Reshaping a minibinder against molybdopterin synthase sulfur carrier subunit

The binder covers a largely nonpolar patch of strands on molybdopterin synthase sulfur carrier subunit, along with flanking arginines and a proline-containing loop near the C-terminus.

Target sequence: MKIRVRCFAAVRDIVGAGELIVELPEGSTLGHLVQQLSSRFPRLQSLAGSVLFSVNREYASVETQLAAGDEVAFIPPVSGGSGV

Starting binder, a helical protein of 88 residues: SLEARKELRKMVDELEKALDAGASLDDLAKLVDEIADFARKNIVVVGETVPQRIFKNVIDNPDEYFKEVENKNDFYILVIVVFRAFLQ

Folding the sequences together gives this model.
Amino acid sequence: MKIRVRCFAAVRDIVGAGELIVELPEGSTLGHLVQQLSSRFPRLQSLAGSVLFSVNREYASVETQLAAGDEVAFIPPVSGGSGV
Amino acid sequence: SLEARKELRKMVDELEKALDAGASLDDLAKLVDEIADFARKNIVVVGETVPQRIFKNVIDNPDEYFKEVENKNDFYILVIVVFRAFLQ
């Protein structure tokens, strides 16, 4: 099944794109998607615990089951502006 | 408070309606400004869950998220998602 992934901020920088299509086995969870991307882009592993995930504009957890055509967003924190 | 959270959810739903209806960037920016100002005045973020941390980060650094998107509509989608996750 094909999943649309939107990458923001540092996730976009690591992946090199704001959007990509990821193919997963049917019945895959959001956690499987995260693992596949982290394997492909190792820098994501240090961020993954801080990233907010959504499926179709709704907050999701790694246990969320995905369906074909779902849109998943990866939204990490950004560093605030310069220090004081 | 429960009432402030309910009001904030209504404001986010209105932002989504406006976005889906094709509202101008100026109108969307006004809605986000109102939402952020309401949240700063009425919502206390004390936890360290991922939604709480990202929510505070967006409120404190909106320009950093805004400049990171090429499609400006994606910023408003980000705001909707982050605020809904926090309010859940």

All structures and binding outcomes here are computed predictions, not measurements. Substitutions always refer to the binder, and each design is built on and compared with the running best, initially the starting binder.

1. Q: Could Val79→Phe cost the binder some of its predicted grip? A: No, the modelled grip stays about as before. Neither side chain at this helix 5 position makes lasting contact with the target, which may explain the indifference. The running best stands.

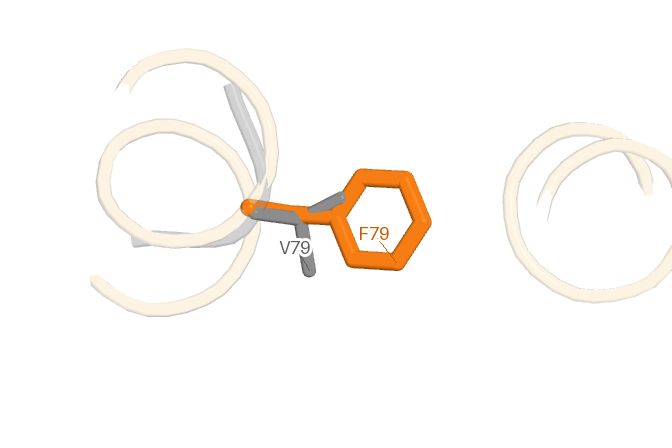
Val79→Phe, with the old side chain gray and the new one orange; target residues, blue in other close-ups, are too distant to appear. These views use one predicted model apiece and draw its polar contacts as dashes; the text goes by what most predictions agree on, which may be fewer bonds.

2. Q: How do Glu68→Met and Val81→Leu change predicted affinity? A: They probably lower it. Beforehand, binder Glu68 meets target Ala9 and Arg12, while binder Val81 rests against target Ser54 and Arg57. The altered binder cannot be placed reliably, so contacts cannot explain the loss. Neither substitution is kept.

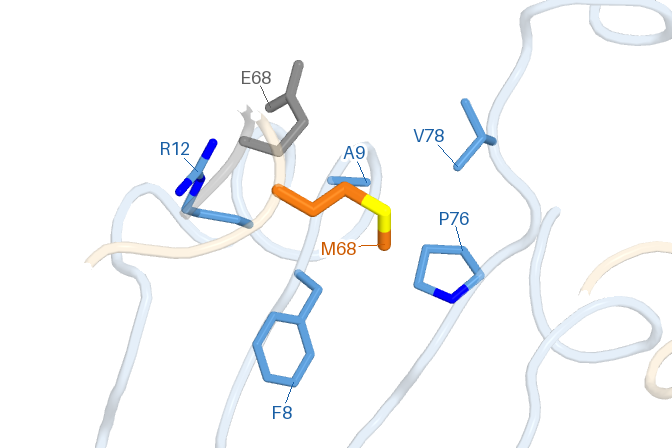
Glu68→Met, with target Phe8, Ala9, Arg12, Pro76 and Val78.

3. Q: With Ser1→Gly and Lys72→Pro, is modelled binding tightened or loosened? A: Tightened, by the look of it. Neither position steadily touches the target before or after. Proline might help organize the beginning of helix 5, but the effects cannot be separated. Both substitutions enter the running best.

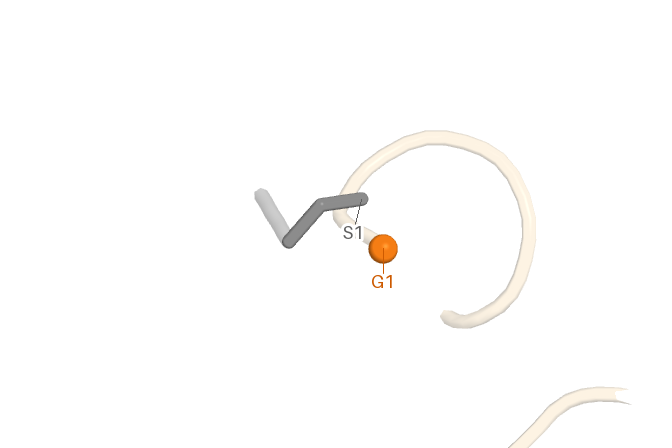
Ser1→Gly, with no target residue near enough to show.

4. Q: Should Glu70→Gln and Asp74→Glu go into affinity maturation? A: No; they are predicted to undermine binding. Binder loop residue 70 loses its salt bridge to target Arg12. In helix 5, binder Glu74 still pairs with target Arg6 but lacks aspartate's close fit against target Arg6 and Phe8. Either loss could matter.

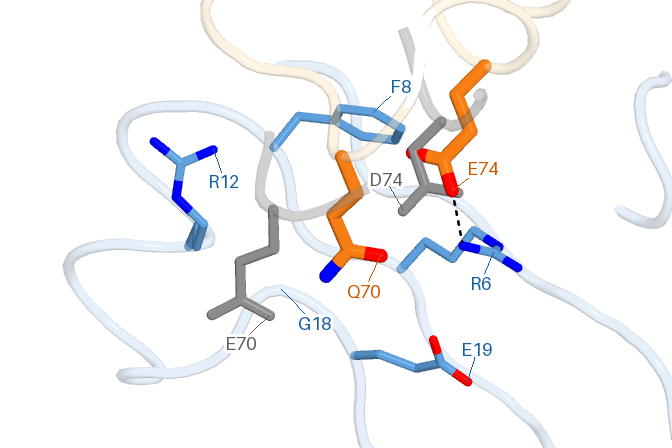
Glu70→Gln and Asp74→Glu, with target Arg6, Phe8, Arg12, Gly18 and Glu19.

5. Q: Could Glu70→Leu cost the binder some of its predicted grip? A: Yes, the modelled grip loosens. Leucine only grazes target Arg12 and Gly18 and cannot form glutamate's salt bridge. Binder Glu68 pairs with that arginine instead, apparently without compensating. The charge at position 70 seems useful, and glutamate stays.

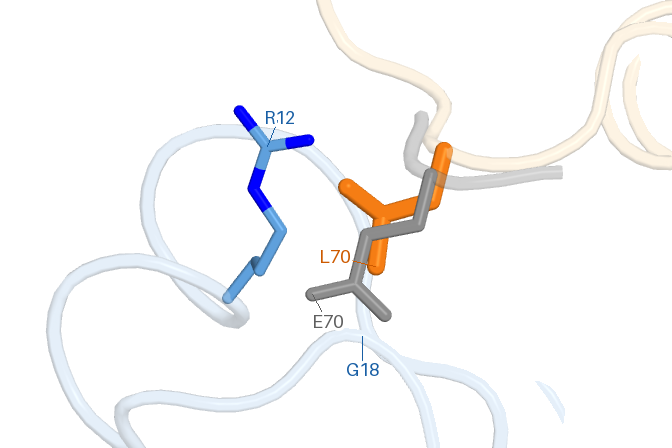
Glu70→Leu, with target Arg12 and Gly18.

6. Q: How does Arg53→Val change predicted affinity? A: It probably raises it. On helix 3, the arginine merely brushes target Ser50 and Pro77, and valine brushes only the proline. Elsewhere, binder Asn61 and Tyr65 gain contact with target Gly80 and Ile75, respectively, while some packing around target Phe8, Ala9 and Arg12 disappears. Removing a long, unpaired charged side chain may let the binder settle differently. Val53 joins the running best.

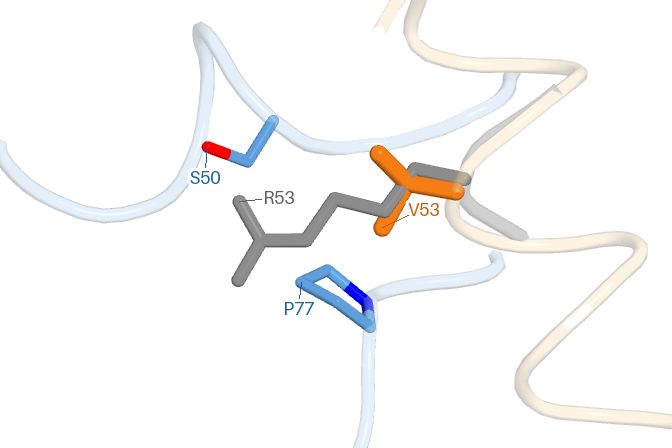
Arg53→Val, with target Ser50 and Pro77.

7. Q: With Val50→Thr and Glu70→Lys, is modelled binding tightened or loosened? A: Loosened, it appears. In helix 3, the more polar threonine stays against target Leu52 but leaves target Ser50. Lysine puts a positive charge beside target Arg12, plausibly turning attraction into repulsion, though either substitution could contribute. Both are dropped.

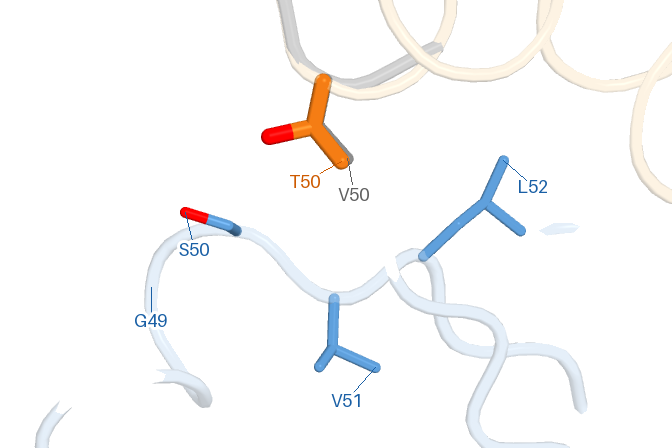
Val50→Thr, with target Gly49, Ser50, Val51 and Leu52.

8. Q: Should Ile54→Val go into affinity maturation? A: It is optional; predicted binding seems unaffected. Isoleucine reaches from helix 3 to target Leu52, Ile75, Pro76 and Pro77, whereas valine reaches only the leucine. A smaller nonpolar side chain apparently suffices, perhaps helped by binder Asn57 settling against target Pro77. The running best retains Ile54.

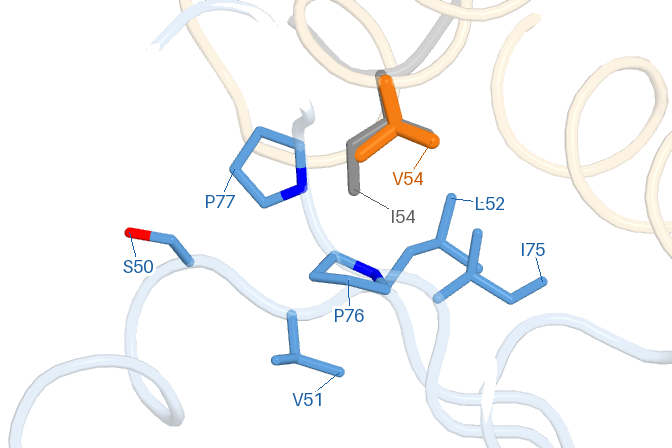
Ile54→Val, with target Leu52, Ile75, Pro76 and Pro77 among the residues shown.

9. Q: Could Ile54→Arg and Glu64→Asp cost the binder some of its predicted grip? A: Yes, the modelled grip loosens sharply. Arginine hydrogen-bonds to the backbone of target Ser50, Ile75 and Pro76, but brings charge into a nonpolar site. The shorter binder Asp64 scarcely reaches target Val78, and binder Asn57 loses its hydrogen bond there. Burying charge may outweigh the new bonds, although neither substitution is tested alone. Both are discarded.

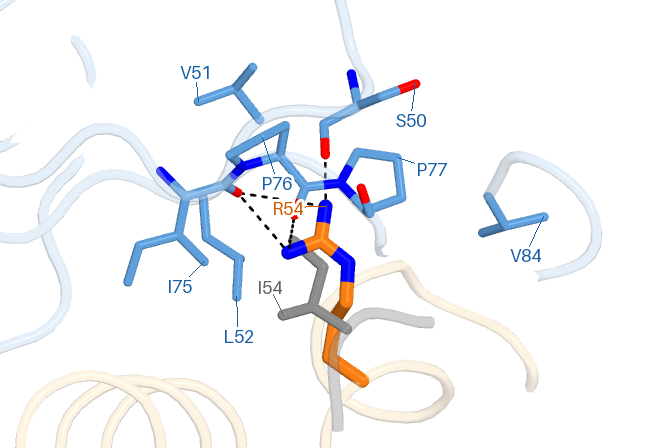
Ile54→Arg, with target residues including Ser50, Leu52, Ile75, Pro76 and Pro77.

10. Q: How does Gln88→Ile change predicted affinity? A: It probably lowers it greatly. The binder's terminal residue goes from skimming target Tyr59 to resting against it, while binder Asn61 parts from target Gly80. These contacts do not explain so large a loss. Gln88 stays.

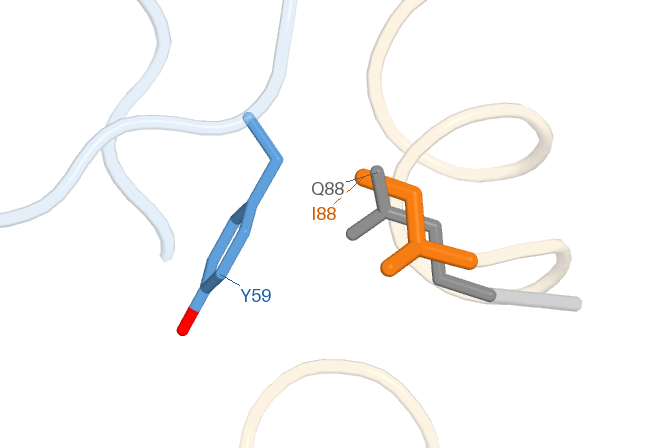
Gln88→Ile, with target Tyr59.

11. Q: With Val82→Ile, is modelled binding tightened or loosened? A: Much loosened, by the look of it. Both side chains meet target Ile75 from helix 5, but binder Tyr65 now loses that residue, and binder Asn61 and Glu64 lose packing against the target's C-terminal loop. Despite gains elsewhere, the added carbon may crowd a snug site. Val82 stays.

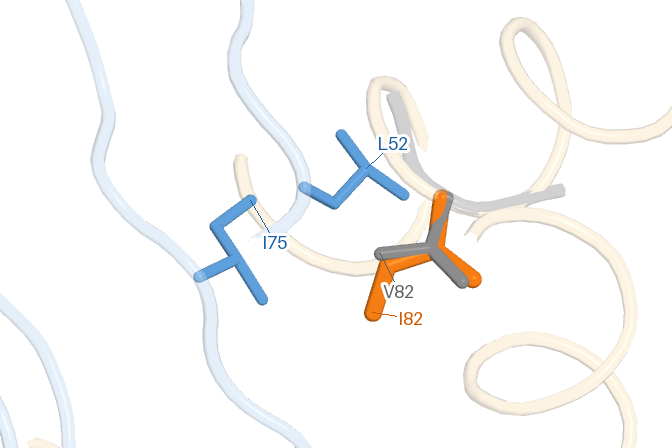
Val82→Ile, with target Leu52 and Ile75.

12. Q: Should Asn61→His go into affinity maturation? A: It is optional; computed binding is about the same. This binder loop residue gives up a hydrogen bond to the backbone of target Gly80, stays beside it, and adds contact with target Val78. The exchange may be roughly even. The running best is unchanged.

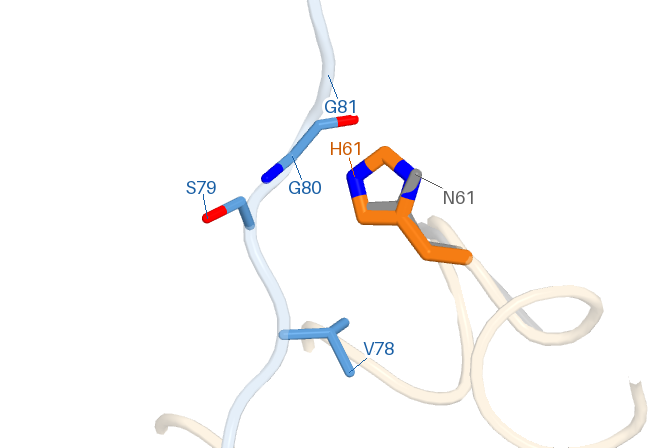
Asn61→His, with target Val78, Ser79, Gly80 and Gly81.

13. Q: Could Glu64→Leu cost the binder some of its predicted grip? A: Yes, the modelled grip loosens. Both side chains lean on target Val78 from helix 4, so leucine finds no new partner. Binder Asn61 and Asp74 lose packing against target Gly80 and Arg6, respectively, which may reflect an unfavorable shift. Glu64 stays.

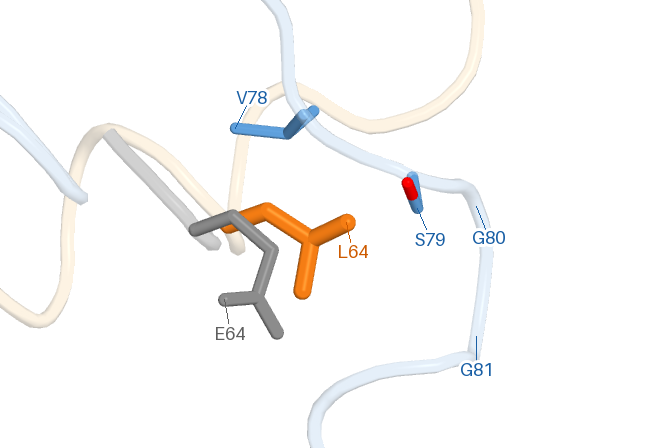
Glu64→Leu, with target Val78, Ser79, Gly80 and Gly81.

14. Q: How does Asn57→Arg change predicted affinity? A: It probably lowers it steeply. The new helix 3 residue still hydrogen-bonds to the backbone of target Val78, but shifts its packing to target Pro77. Binder Asn61 and Glu64 lose their fit against the same loop, suggesting that arginine's bulk disturbs its neighbors. Asparagine stays.

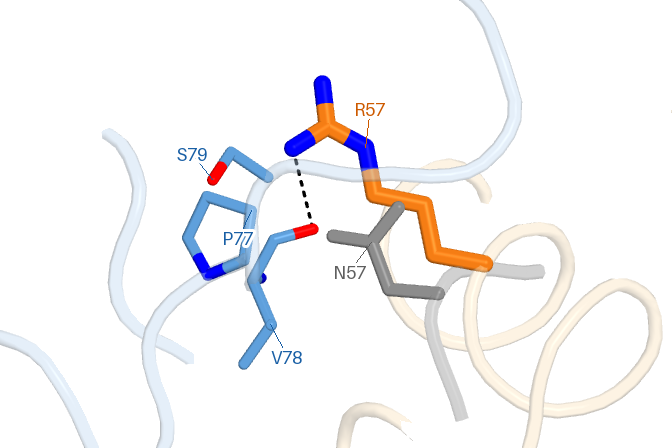
Asn57→Arg, with target Pro77, Val78 and Ser79.

15. Q: With Tyr76→Arg, is modelled binding tightened or loosened? A: Tightened, it appears. The helix 5 tyrosine has no steady target partner, whereas arginine lies against target Arg57, which loses its salt bridges to binder Glu16 and Asp20. Arginines can stack despite their like charges. That may help, as may binder Pro51 reaching target Leu52 and binder Tyr65 bonding to the backbone of target Val78. Arg76 joins the running best.

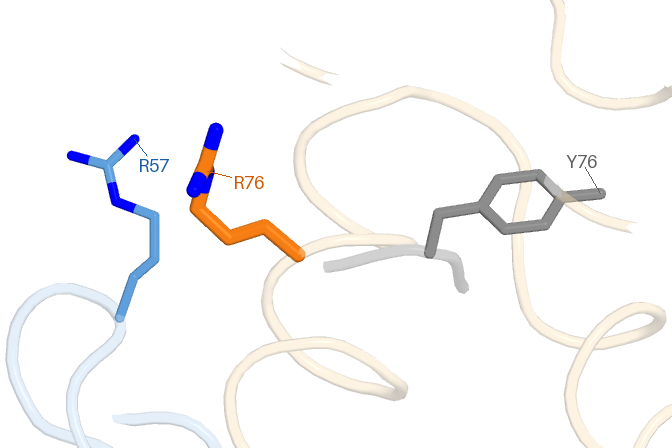
Tyr76→Arg beside target Arg57, with the old binder laid onto the new pose.

16. Q: Should Glu68→Arg and Arg76→Lys go into affinity maturation? A: No; they are predicted to undermine binding severely. In helix 4, binder residue 68 trades its salt bridge with target Arg12 for one with target Asp13, leaving like charges close together. Binder Lys76 sits near target Arg57 without arginine's packing, and binder Ile77 loses target Ala73 and Ile75. Repulsion at either substituted site could contribute.

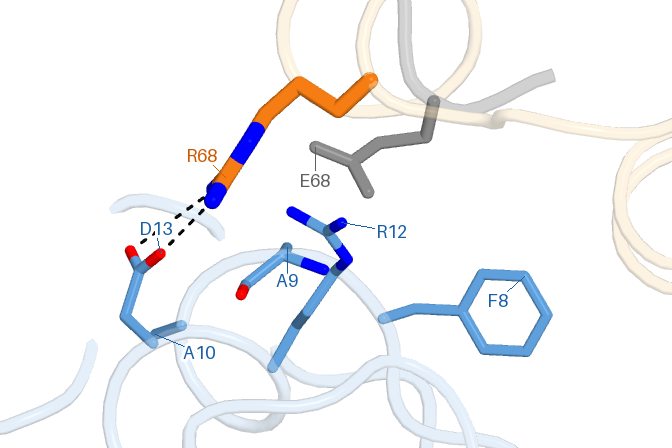
Glu68→Arg, with target Phe8, Ala9, Ala10, Arg12 and Asp13.

17. Q: Could Val50→Ser and Pro51→Thr cost the binder some of its predicted grip? A: Yes, the modelled grip loosens. Serine hydrogen-bonds to the backbone of target Gly49 and Val51 but gives up target Leu52. Threonine keeps that leucine but loses target Tyr59. Polar bonds seem a poor exchange for nonpolar contact in this part of helix 3, and the pair is dropped.

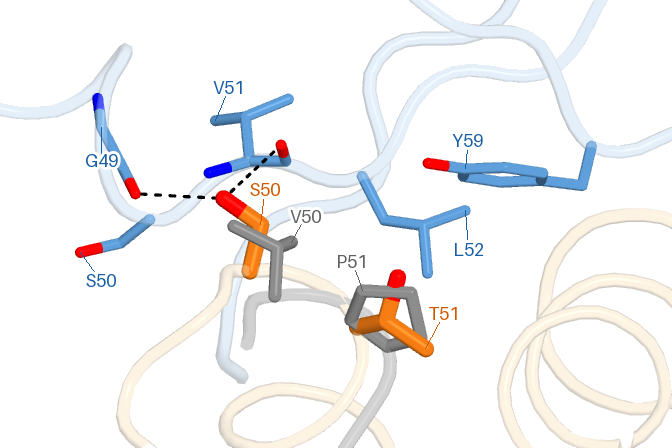
Val50→Ser and Pro51→Thr, with target Gly49, Ser50, Val51, Leu52 and Tyr59.

The overall best is design 15, carrying Ser1→Gly, Arg53→Val, Lys72→Pro and Tyr76→Arg. It is predicted to bind far better than the starting binder, with a confidently modelled interface.

Final sequence: GLEARKELRKMVDELEKALDAGASLDDLAKLVDEIADFARKNIVVVGETVPQVIFKNVIDNPDEYFKEVENPNDFRILVIVVFRAFLQ

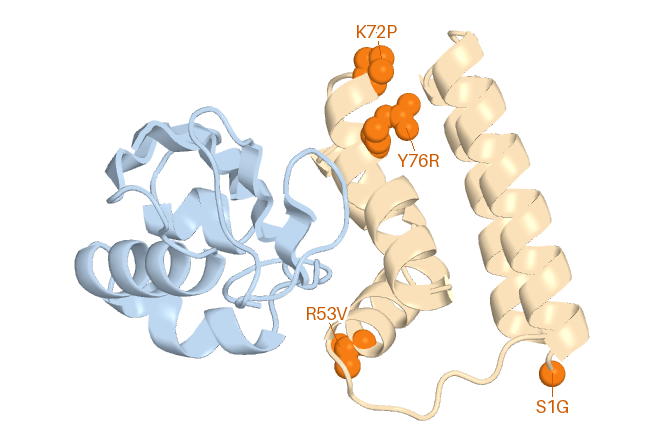
The whole final complex, with the target pale blue, the binder pale orange and side chains that differ from the start as orange spheres.

The predictions favor a closely fitted nonpolar center. Binder Val50, Pro51 and Ile54 cover target Leu52, with valine also tolerated at 54. Binder Ile77, Leu78 and Val82 cover the patch formed by target Phe8 and Ile75, while binder Val81 and Ala85 meet target Tyr59.

Around that center, they favor binder Asn57 and Tyr65 bonding to the backbone of the target's C-terminal loop, and binder Arg76 against target Arg57. Acidic binder residues suit the other arginines: Asp74 pairs with target Arg6 and Glu68 with target Arg12. Glutamate also beats leucine at binder positions 64 and 70, although neither makes a steady contact in the final complex. At or beyond the rim, binder Val53 and the Gly1 and Pro72 combination are favored.

The predictions argue against extra bulk at binder positions 57 and 82, and against isoleucine at 88. Less certainly, since the substitutions come in pairs, they also disfavor positive charge at 54, 68 and 70 and polar side chains at 50 and 51.